# Designing a nanobody against a helical face of a DUF190 protein

The site on this bacterial DUF190 domain-containing protein poses a problem of mixed chemistry. Its helices present aliphatic side chains, which favor burial, beside acidic and basic ones, which are costly to strip of water without a polar partner. A binder must accommodate both within one small footprint.

Target sequence: MAIKATFFLPQRDNDGRDLTSEINAVQEECFVAFGGWTLMGYFKGVWRMESGVRQTDVSAVYMVILEEVDLPLLEAILKRFKAKTTQEAIFLEVVQNVDIRFL

Starting binder, a nanobody (VHH): QVQLVESGGGLVQAGGSLRLSCAASRSDLRLFFMGWYRQAPGKQRELVADISLGGNTDYADSVKGRFTIARDNAKNTAYLQMNSLKPEDTAVYYCNAVVMSGGTEELWGQGTQVTVSS

The predicted pose of the binder on its target:
């Protein structure tokens, strides 16, 4: 059963390091695993870190359509991205029980 | 059940090379990630290198430029070429794989000892 997932990848790490190569890896892995991805846009976000510090970032917002059984694989891909960074968390939204049609 | 069969470890002098291999016991599985972790006595297990089905690689900073990971997708086999070995590379090396189908599952090998003498 197909599901819709949306996730945010910050363009820069907390120390200012550019994350373009890490994001490109996620794009390729999503293409190989799920057949594709959609870049929905770039959004500015503000988060409170565990230290209490205000973090402002610009994130690329991605959507993928995948089979429900493959959700743990998407989670593994995003955890691998997180492990290459100092990010404390990666935002993932999952919408289940949706009617997805390709005309 | 699926097992990861590891080989290639052993004793080597500092500056030497070893090649580790890890093969899945079934070739009909789709393994998305394959790689190695290592654990030295008294230390936590750490990622050494992994490679995705699409060929994207990741290396620990301590091994970059010395170790190279590759995979043969037809055989569900990964290889770790370890060059310019140092005594601090001494550890048990565990093969790891993430299965792509039937729900995501993580597989671990039994470990192979790598010992680098100074």
């Amino acid at each position: 059963m197909a599901i819709k997932a949306t996730f945010f990848l910050p363009q820069r790490d907390n120390d200012g390091r550019d994350l373009t190569s890490e994001i490109n890896a996620v794009q390729e892995e999503c293409f190989v695993a799920f057949g594709g991805w959609t870049l929905m846009g770039y959004f500015k976000g503000v988060w409170r870190m565990e230290s209490g510090v205000r973090q402002t970032d610009v994130s690329a917002v991605y959507m993928v359509i995948l089979e429900e059984v493959d959700l743990p694989l998407l989670e593994a891909i995003l955890k691998r991205f997180k492990a290459k960074t100092t990010q404390e968390a990666i935002f993932l939204e999952v919408v289940q029980n949706v009617d997805i049609r390709f005309l | 059940q699926v097992q990861l069969v590891e080989s290639g470890g052993g004793l080597v002098q500092a500056g030497g090379s070893l090649r580790l291999s890890c093969a899945a016991s079934r070739s009909d599985l789709r393994l998305f990630f394959m790689g190695w972790y290592r654990q030295a006595p008294g230390k936590q297990r750490e990622l050494v290198a992994d490679i995705s089905l699409g060929g994207n690689t990741d290396y620990a900073d301590s091994v970059k430029g010395r170790f190279t990971i590759a995979r043969d997708n037809a055989k569900n086999t990964a290889y770790l070429q370890m060059n310019s070995l140092k005594p601090e590379d001494t550890a048990v090396y565990y093969c790891n794989a993430v299965v792509m189908s039937g729900g995501t599952e993580e597989l671990w090998g039994q470990g192979t000892q790598v010992t680098v003498s100074s």

All structures and binding outcomes here are computed, with no experimental measurement behind them. Numbering is sequential along each chain and follows no antibody scheme. Each candidate carries mutations in the binder and is compared with the working design, the best obtained up to that point.

## 1. Positions 32 and 53

The first candidate changes phenylalanine 32 to tyrosine in CDR1 and leucine 53 to glutamate in CDR2. Phe32 lies against target Glu29, Val32, Ala33, Leu73 and Ile77, while Leu53 touches target Val32. Given these mutations, the model expects diminished binding.

No reliable pose emerges, and the starting design is retained. Both mutations bring polar groups to largely nonpolar contacts, a plausible cost, but their effects cannot be separated.

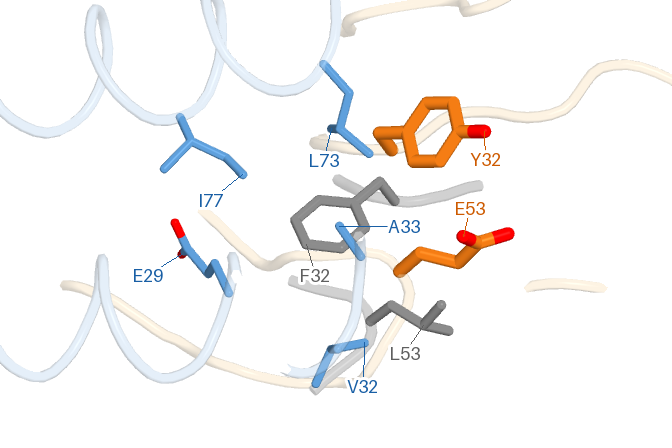
Phenylalanine 32 to tyrosine and leucine 53 to glutamate, with old side chains in gray, new ones in orange, and target Glu29, Val32, Ala33, Leu73 and Ile77 in blue. Only one of the repeated predictions is pictured each time, with dashes for its possible hydrogen bonds; the text counts only contacts that most of the models share.

## 2. Positions 53 and 58

Within CDR2, leucine 53 to isoleucine accompanies aspartate 58 to asparagine. The original residues rest on target Val32 and Lys84, respectively. Introducing the pair increases predicted affinity, and this candidate becomes the working design.

Ile53 only grazes Val32, and Asn58 stays against Lys84. The backbone of binder Thr57 gains a hydrogen bond to Lys84, binder Asp50 packs against target Arg80, and binder Phe33 exchanges contact with target Glu29 for Leu73. The benefit may come from this resettling, although neither mutation can be credited alone.

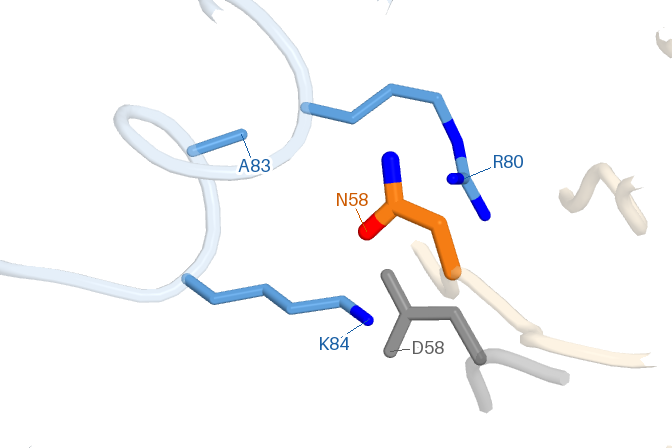
Aspartate 58 to asparagine, with target Arg80, Ala83 and Lys84.

## 3. Position 103

The mutation is glycine 103 to aspartate, at a CDR3 position that brushes target Val69 and Asp70. The binding prediction is weakened relative to the working design.

The model cannot place this candidate with confidence, and it is set aside. The new carboxylate may repel Asp70, or the loop may need the conformational freedom of glycine.

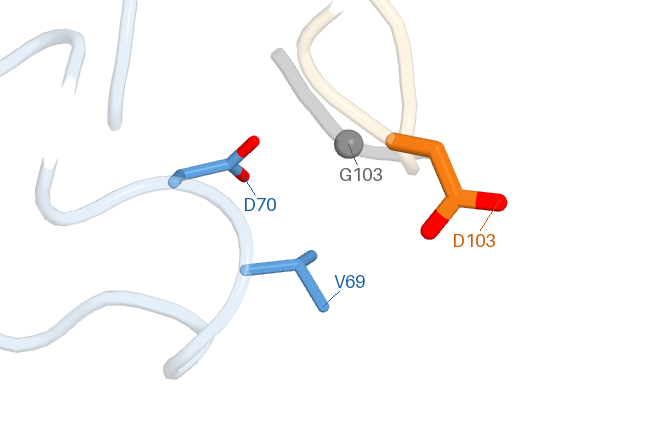
Glycine 103 to aspartate, with target Val69 and Asp70.

## 4. Position 104

Threonine 104 to serine alters a CDR3 residue that hydrogen-bonds to target Asp70. In the model, this mutation seems to diminish affinity, so threonine stays.

The resulting pose is too uncertain to interpret. Serine keeps the hydroxyl but lacks the methyl group, which suggests that the branch of threonine helps to pack or orient this residue.

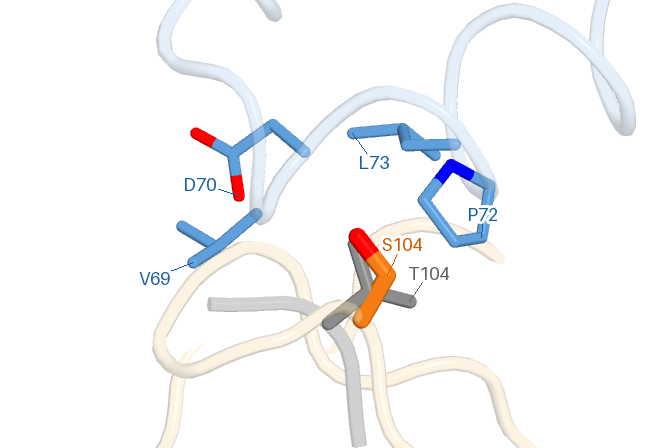
Threonine 104 to serine, with target Val69, Asp70, Pro72 and Leu73.

## 5. Positions 56 and 105

This candidate combines asparagine 56 to serine in CDR2 with glutamate 105 to arginine in CDR3. Asn56 touches target Ala25 and hydrogen-bonds through its backbone to target Arg80, whereas Glu105 has no persistent partner. The mutations leave the predicted hold on the target looser.

No dependable structure results, and both are discarded. The shorter side chain at 56, the charge reversal at 105, or both could be responsible.

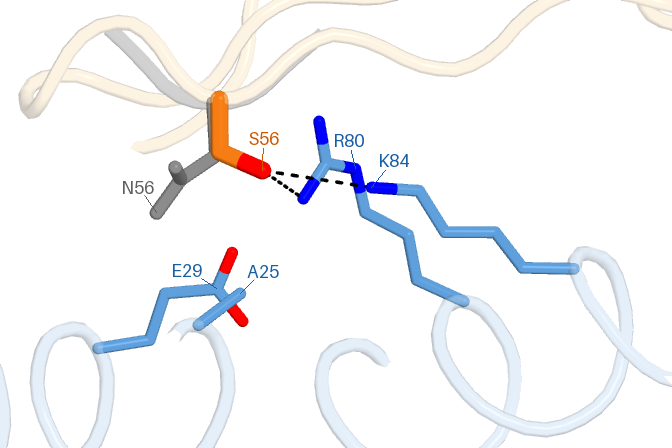
Asparagine 56 to serine, with target Ala25, Glu29, Arg80 and Lys84.

## 6. Position 57

Threonine 57 to isoleucine affects a CDR2 residue whose backbone hydrogen-bonds to target Lys84. What it produces is essentially unaltered predicted binding, and the working design stands.

Ile57 makes only marginal contact with Lys84, while binder Thr104 gains a hydrogen bond between its backbone and that of target Val69. The loss and the gain may offset each other.

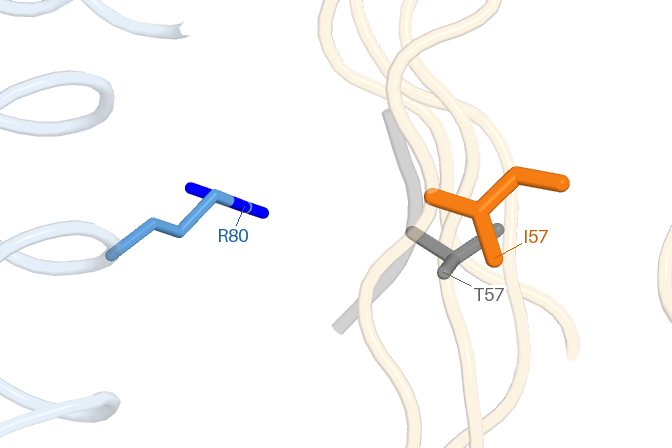
Threonine 57 to isoleucine, with target Arg80.

## 7. Positions 58 and 104

Asparagine 58 to aspartate is paired with threonine 104 to serine. Asn58 lies against target Lys84, and Thr104 hydrogen-bonds to target Asp70. Given this combination, binding is expected to diminish.

The candidate has no trustworthy pose and is dropped. Because Ser104 is unfavorable by itself, the result says little about restoring a negative charge beside Lys84.

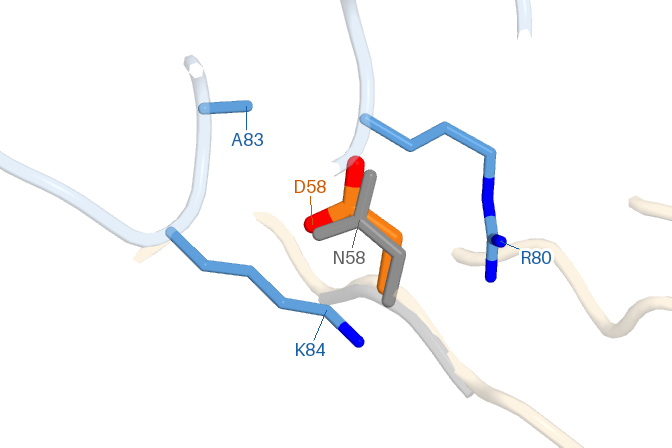
Asparagine 58 to aspartate, overlaid on the earlier design's pose, with target Arg80, Ala83 and Lys84.

## 8. Positions 103 and 104

Glycine 103 to tryptophan and threonine 104 to alanine change adjacent CDR3 residues, the first skimming target Val69 and Asp70 and the second hydrogen-bonding to Asp70. Introducing them sharply decreases predicted affinity, and neither is kept.

The model finds no convincing arrangement. Alanine cannot supply the side-chain hydrogen bond, and a bulky indole may crowd the loop; either could contribute.

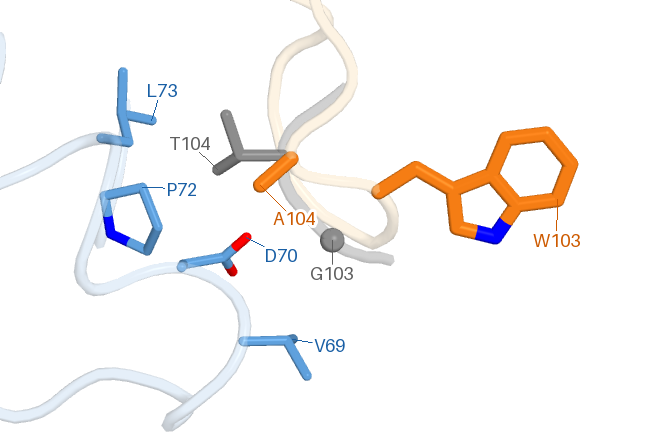
Glycine 103 to tryptophan and threonine 104 to alanine, overlaid on the earlier design's pose, with target Val69, Asp70, Pro72 and Leu73.

## 9. Position 100

The mutation is methionine 100 to histidine, where CDR3 rests on target Ala33 and Leu73. Predicted binding is improved relative to the working design, which now adopts His100.

Histidine preserves both contacts and adds a hydrogen bond to target Asp70, while binder Phe33 regains contact with target Glu29. The imidazole probably suits this boundary between nonpolar and acidic surface because it can both pack and donate a hydrogen bond.

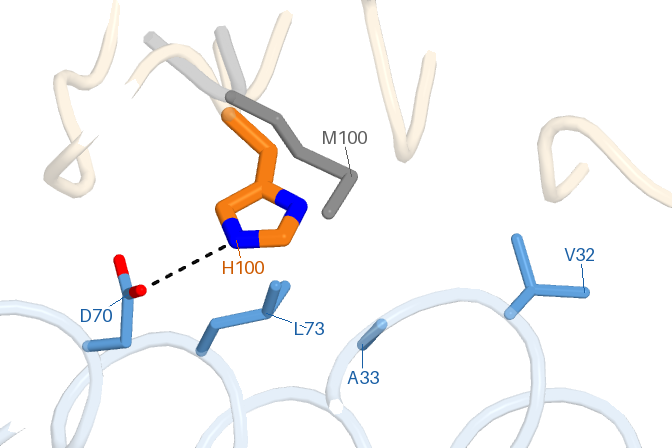
Methionine 100 to histidine, with target Val32, Ala33, Asp70 and Leu73.

## 10. Positions 56 and 57

Asparagine 56 to serine is combined with threonine 57 to isoleucine. Asn56 now touches target Ala25 and hydrogen-bonds to target Glu29, and the Thr57 backbone bonds to target Lys84. The pair seems to diminish modelled affinity and is not carried forward.

Ser56 keeps the bond to Glu29 but loses Ala25, and Ile57 scarcely reaches Lys84. Since Ile57 alone is roughly neutral in an earlier background, serine is the likelier cause.

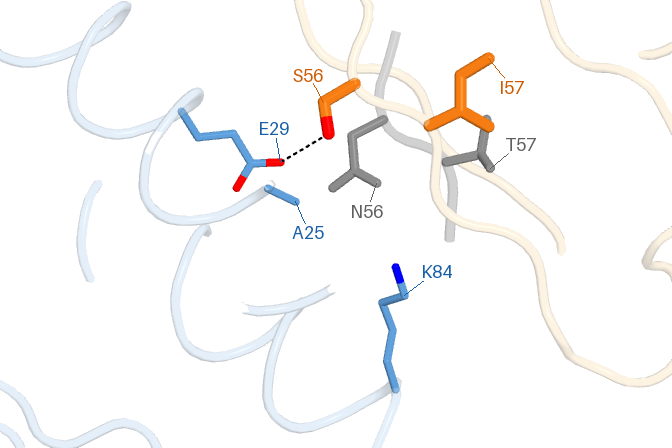
Asparagine 56 to serine and threonine 57 to isoleucine, with target Ala25, Glu29 and Lys84.

## 11. Positions 56 and 98

Here asparagine 56 to serine accompanies valine 98 to methionine in CDR3. Asn56 engages target Ala25 and Glu29, while Val98 lightly touches target Leu73. Together the mutations loosen the predicted hold, so the working design remains.

Met98 packs against target Leu73 and Ala76. Ser56 bonds to Glu29 and, through its backbone, to target Arg80, but again loses Ala25. That loss may outweigh the additions, although a cost from methionine cannot be excluded.

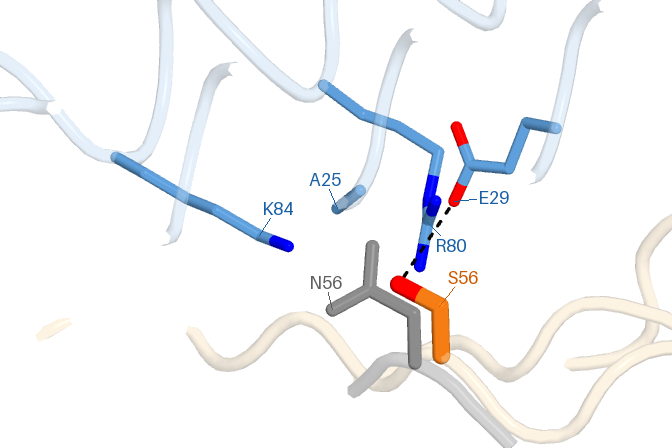
Asparagine 56 to serine, with target Ala25, Glu29, Arg80 and Lys84.

## 12. Position 58

Asparagine 58 to isoleucine replaces an amide that lies against target Lys84. What this mutation produces is weaker predicted binding, and the candidate is set aside.

Ile58 packs against both Arg80 and Lys84 of the target. The contacts do not explain the decline, and show that a broader footprint need not be a better one.

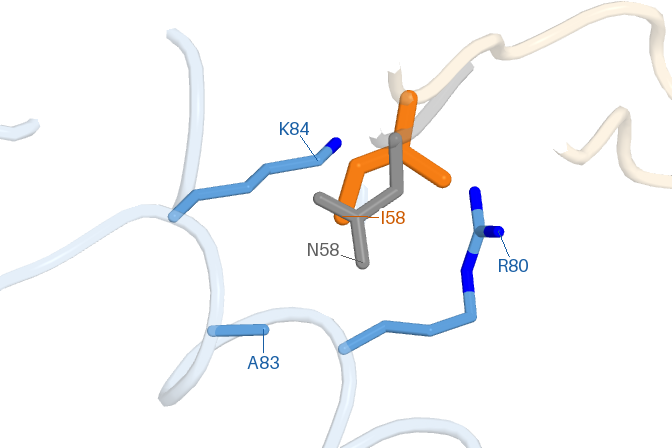
Asparagine 58 to isoleucine, with target Arg80, Ala83 and Lys84.

## 13. Position 30

Arginine 30 to tryptophan alters a CDR1 residue that packs against target Val32 and hydrogen-bonds to its backbone. Given this mutation, the model expects greatly diminished binding, so arginine is retained.

No pose can be assigned with confidence. A rigid indole probably cannot reproduce the way a long, flexible arginine lies along a side chain while reaching a backbone carbonyl.

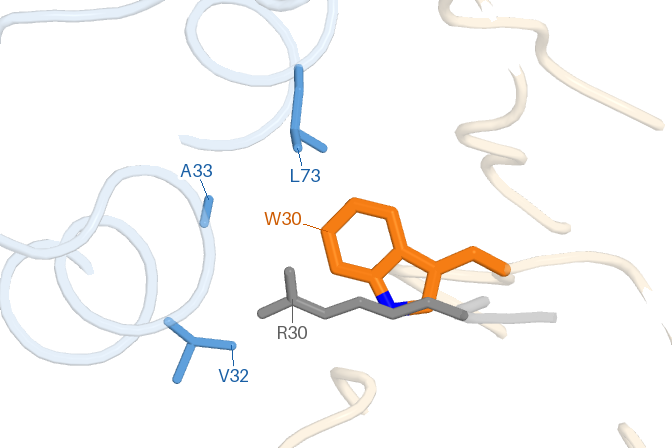
Arginine 30 to tryptophan, with target Val32, Ala33 and Leu73.

## 14. Positions 56 and 104

This candidate joins asparagine 56 to serine with threonine 104 to serine. Asn56 contacts target Ala25 and Glu29; Thr104 bonds to target Asp70 and packs against Pro72 and Leu73. Introducing both serines decreases predicted affinity, and they are discarded.

Ser56 hydrogen-bonds to target Glu29 and Lys84 and, by its backbone, to Arg80. Ser104 keeps Asp70, and binder His100 gains a bond to the backbone of target Ala33. However, packing against Ala25, Pro72 and Leu73 disappears, as does that of binder Phe33 against Glu29. Extra hydrogen bonds apparently do not repay the lost packing.

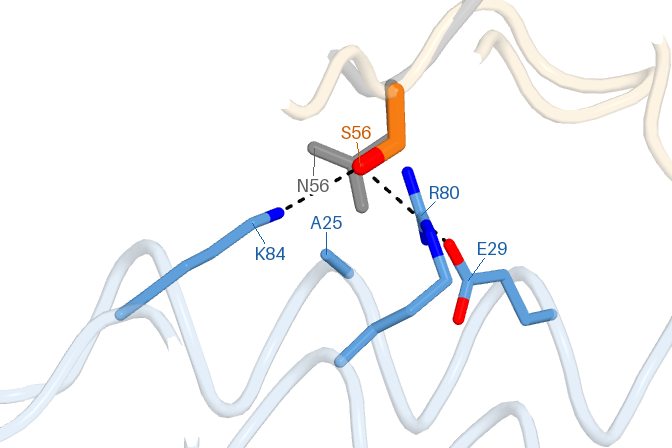
Asparagine 56 to serine, with target Ala25, Glu29, Arg80 and Lys84.

## 15. Positions 58 and 103

The mutations are asparagine 58 to serine, beside target Lys84, and glycine 103 to leucine, at the fringe of target Val69 and Asp70. The binding prediction is severely weakened relative to the working design, which stays in place.

The pose is unresolved. Every replacement of Gly103 accompanies a decline, suggesting little tolerance for a side chain there, but Ser58 may also contribute.

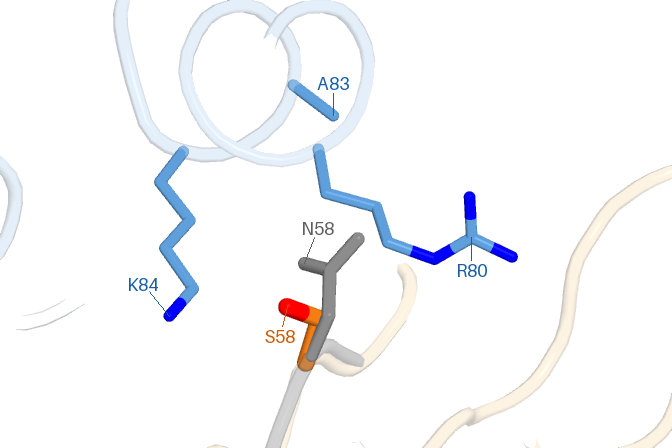
Asparagine 58 to serine, overlaid on the earlier design's pose, with target Arg80, Ala83 and Lys84.

## 16. Positions 54 and 58

In CDR2, glycine 54 to valine is paired with asparagine 58 to isoleucine. Gly54 has no lasting target contact, and Asn58 touches target Lys84. The pair seems to enhance modelled affinity, and both mutations enter the working design.

Val54 packs against target Glu28, Glu29 and Val32, and Ile58 against target Arg80 and Lys84. Binder Ile53 settles onto Val32, while binder Phe33 loses Glu29. Because Ile58 alone is unfavorable in the same background, the gain appears to depend on valine, probably by covering previously unused helix surface.

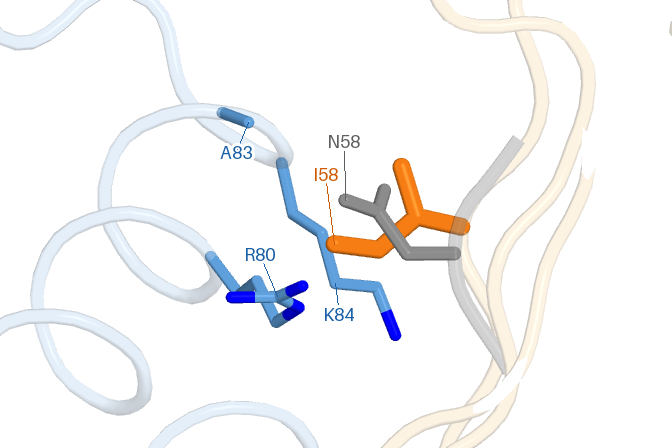
Asparagine 58 to isoleucine, with target Arg80, Ala83 and Lys84.

## 17. Positions 54 and 98

Valine 54 to isoleucine is combined with valine 98 to phenylalanine. Val54 covers target Glu28, Glu29 and Val32, whereas Val98 just reaches target Leu73 and Arg80. The mutations leave the predicted hold about as it was, and neither is adopted.

Ile54 trades Val32 for target Ala25, Phe98 rests on target Ala76, and the backbone of binder Thr104 bonds to target Asp70. The larger residues appear to redistribute contact without net benefit.

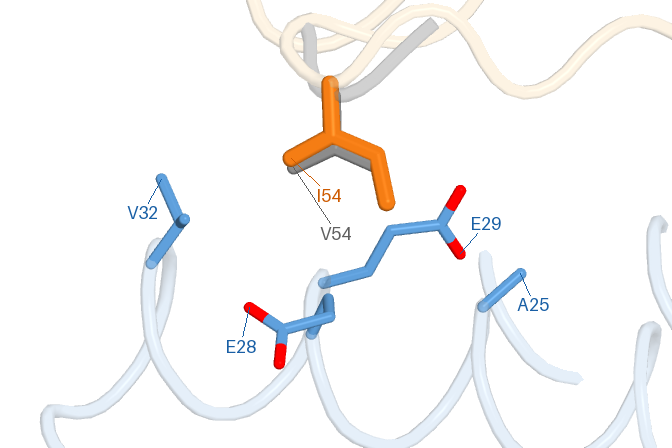
Valine 54 to isoleucine, with target Ala25, Glu28, Glu29 and Val32.

## The final design and the preferences of the site

Candidate 16 is the best overall, differing from the start by Ile53, Val54, Ile58 and His100. Its predicted binding is far better than that of the starting design, although its modelled interface is only moderately certain.

Final sequence: QVQLVESGGGLVQAGGSLRLSCAASRSDLRLFFMGWYRQAPGKQRELVADISIVGNTIYADSVKGRFTIARDNAKNTAYLQMNSLKPEDTAVYYCNAVVHSGGTEELWGQGTQVTVSS

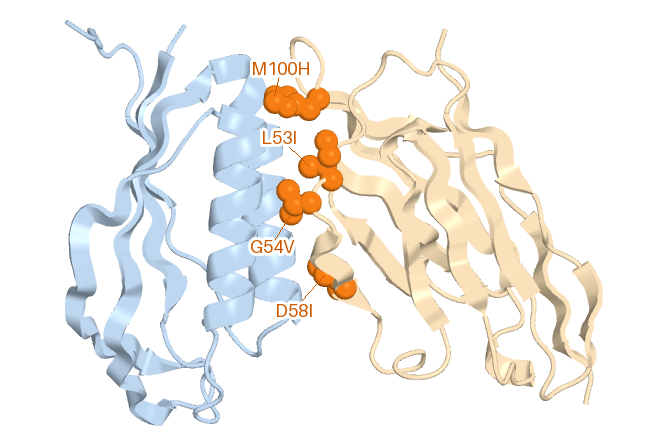
The final complex, with the target in pale blue, the binder in pale orange and the side chains that differ from the start as orange spheres.

The predictions favor a nonpolar center with a polar rim. Binder Phe32 and Phe33 provide aromatic cover across target Val32, Ala33, Leu73, Ala76 and Ile77, extended by branched aliphatic residues at binder positions 53 and 54. Around them, binder Asp50 forms a salt bridge with target Arg80, Ser52 bonds to target Glu29, and the Thr57 backbone bonds to target Lys84. Of these, positions 33, 50 and 52 are supported only by their modelled contacts.

At the rim, the favored side chains both pack and offer hydrogen bonds: binder Arg30 at target Val32, Asn56 at Ala25, Glu29 and Lys84, His100 at Ala33, Leu73 and Asp70, and Thr104, which in the final model rests on Pro72 and Leu73. Binder Ile58 is supported only in company with Val54.

The predictions argue against tryptophan at binder position 30, replacing Gly103 and shortening Thr104. Less directly, since these mutations appear only in pairs, they discourage serine at 56 and added polarity at 32 and 53.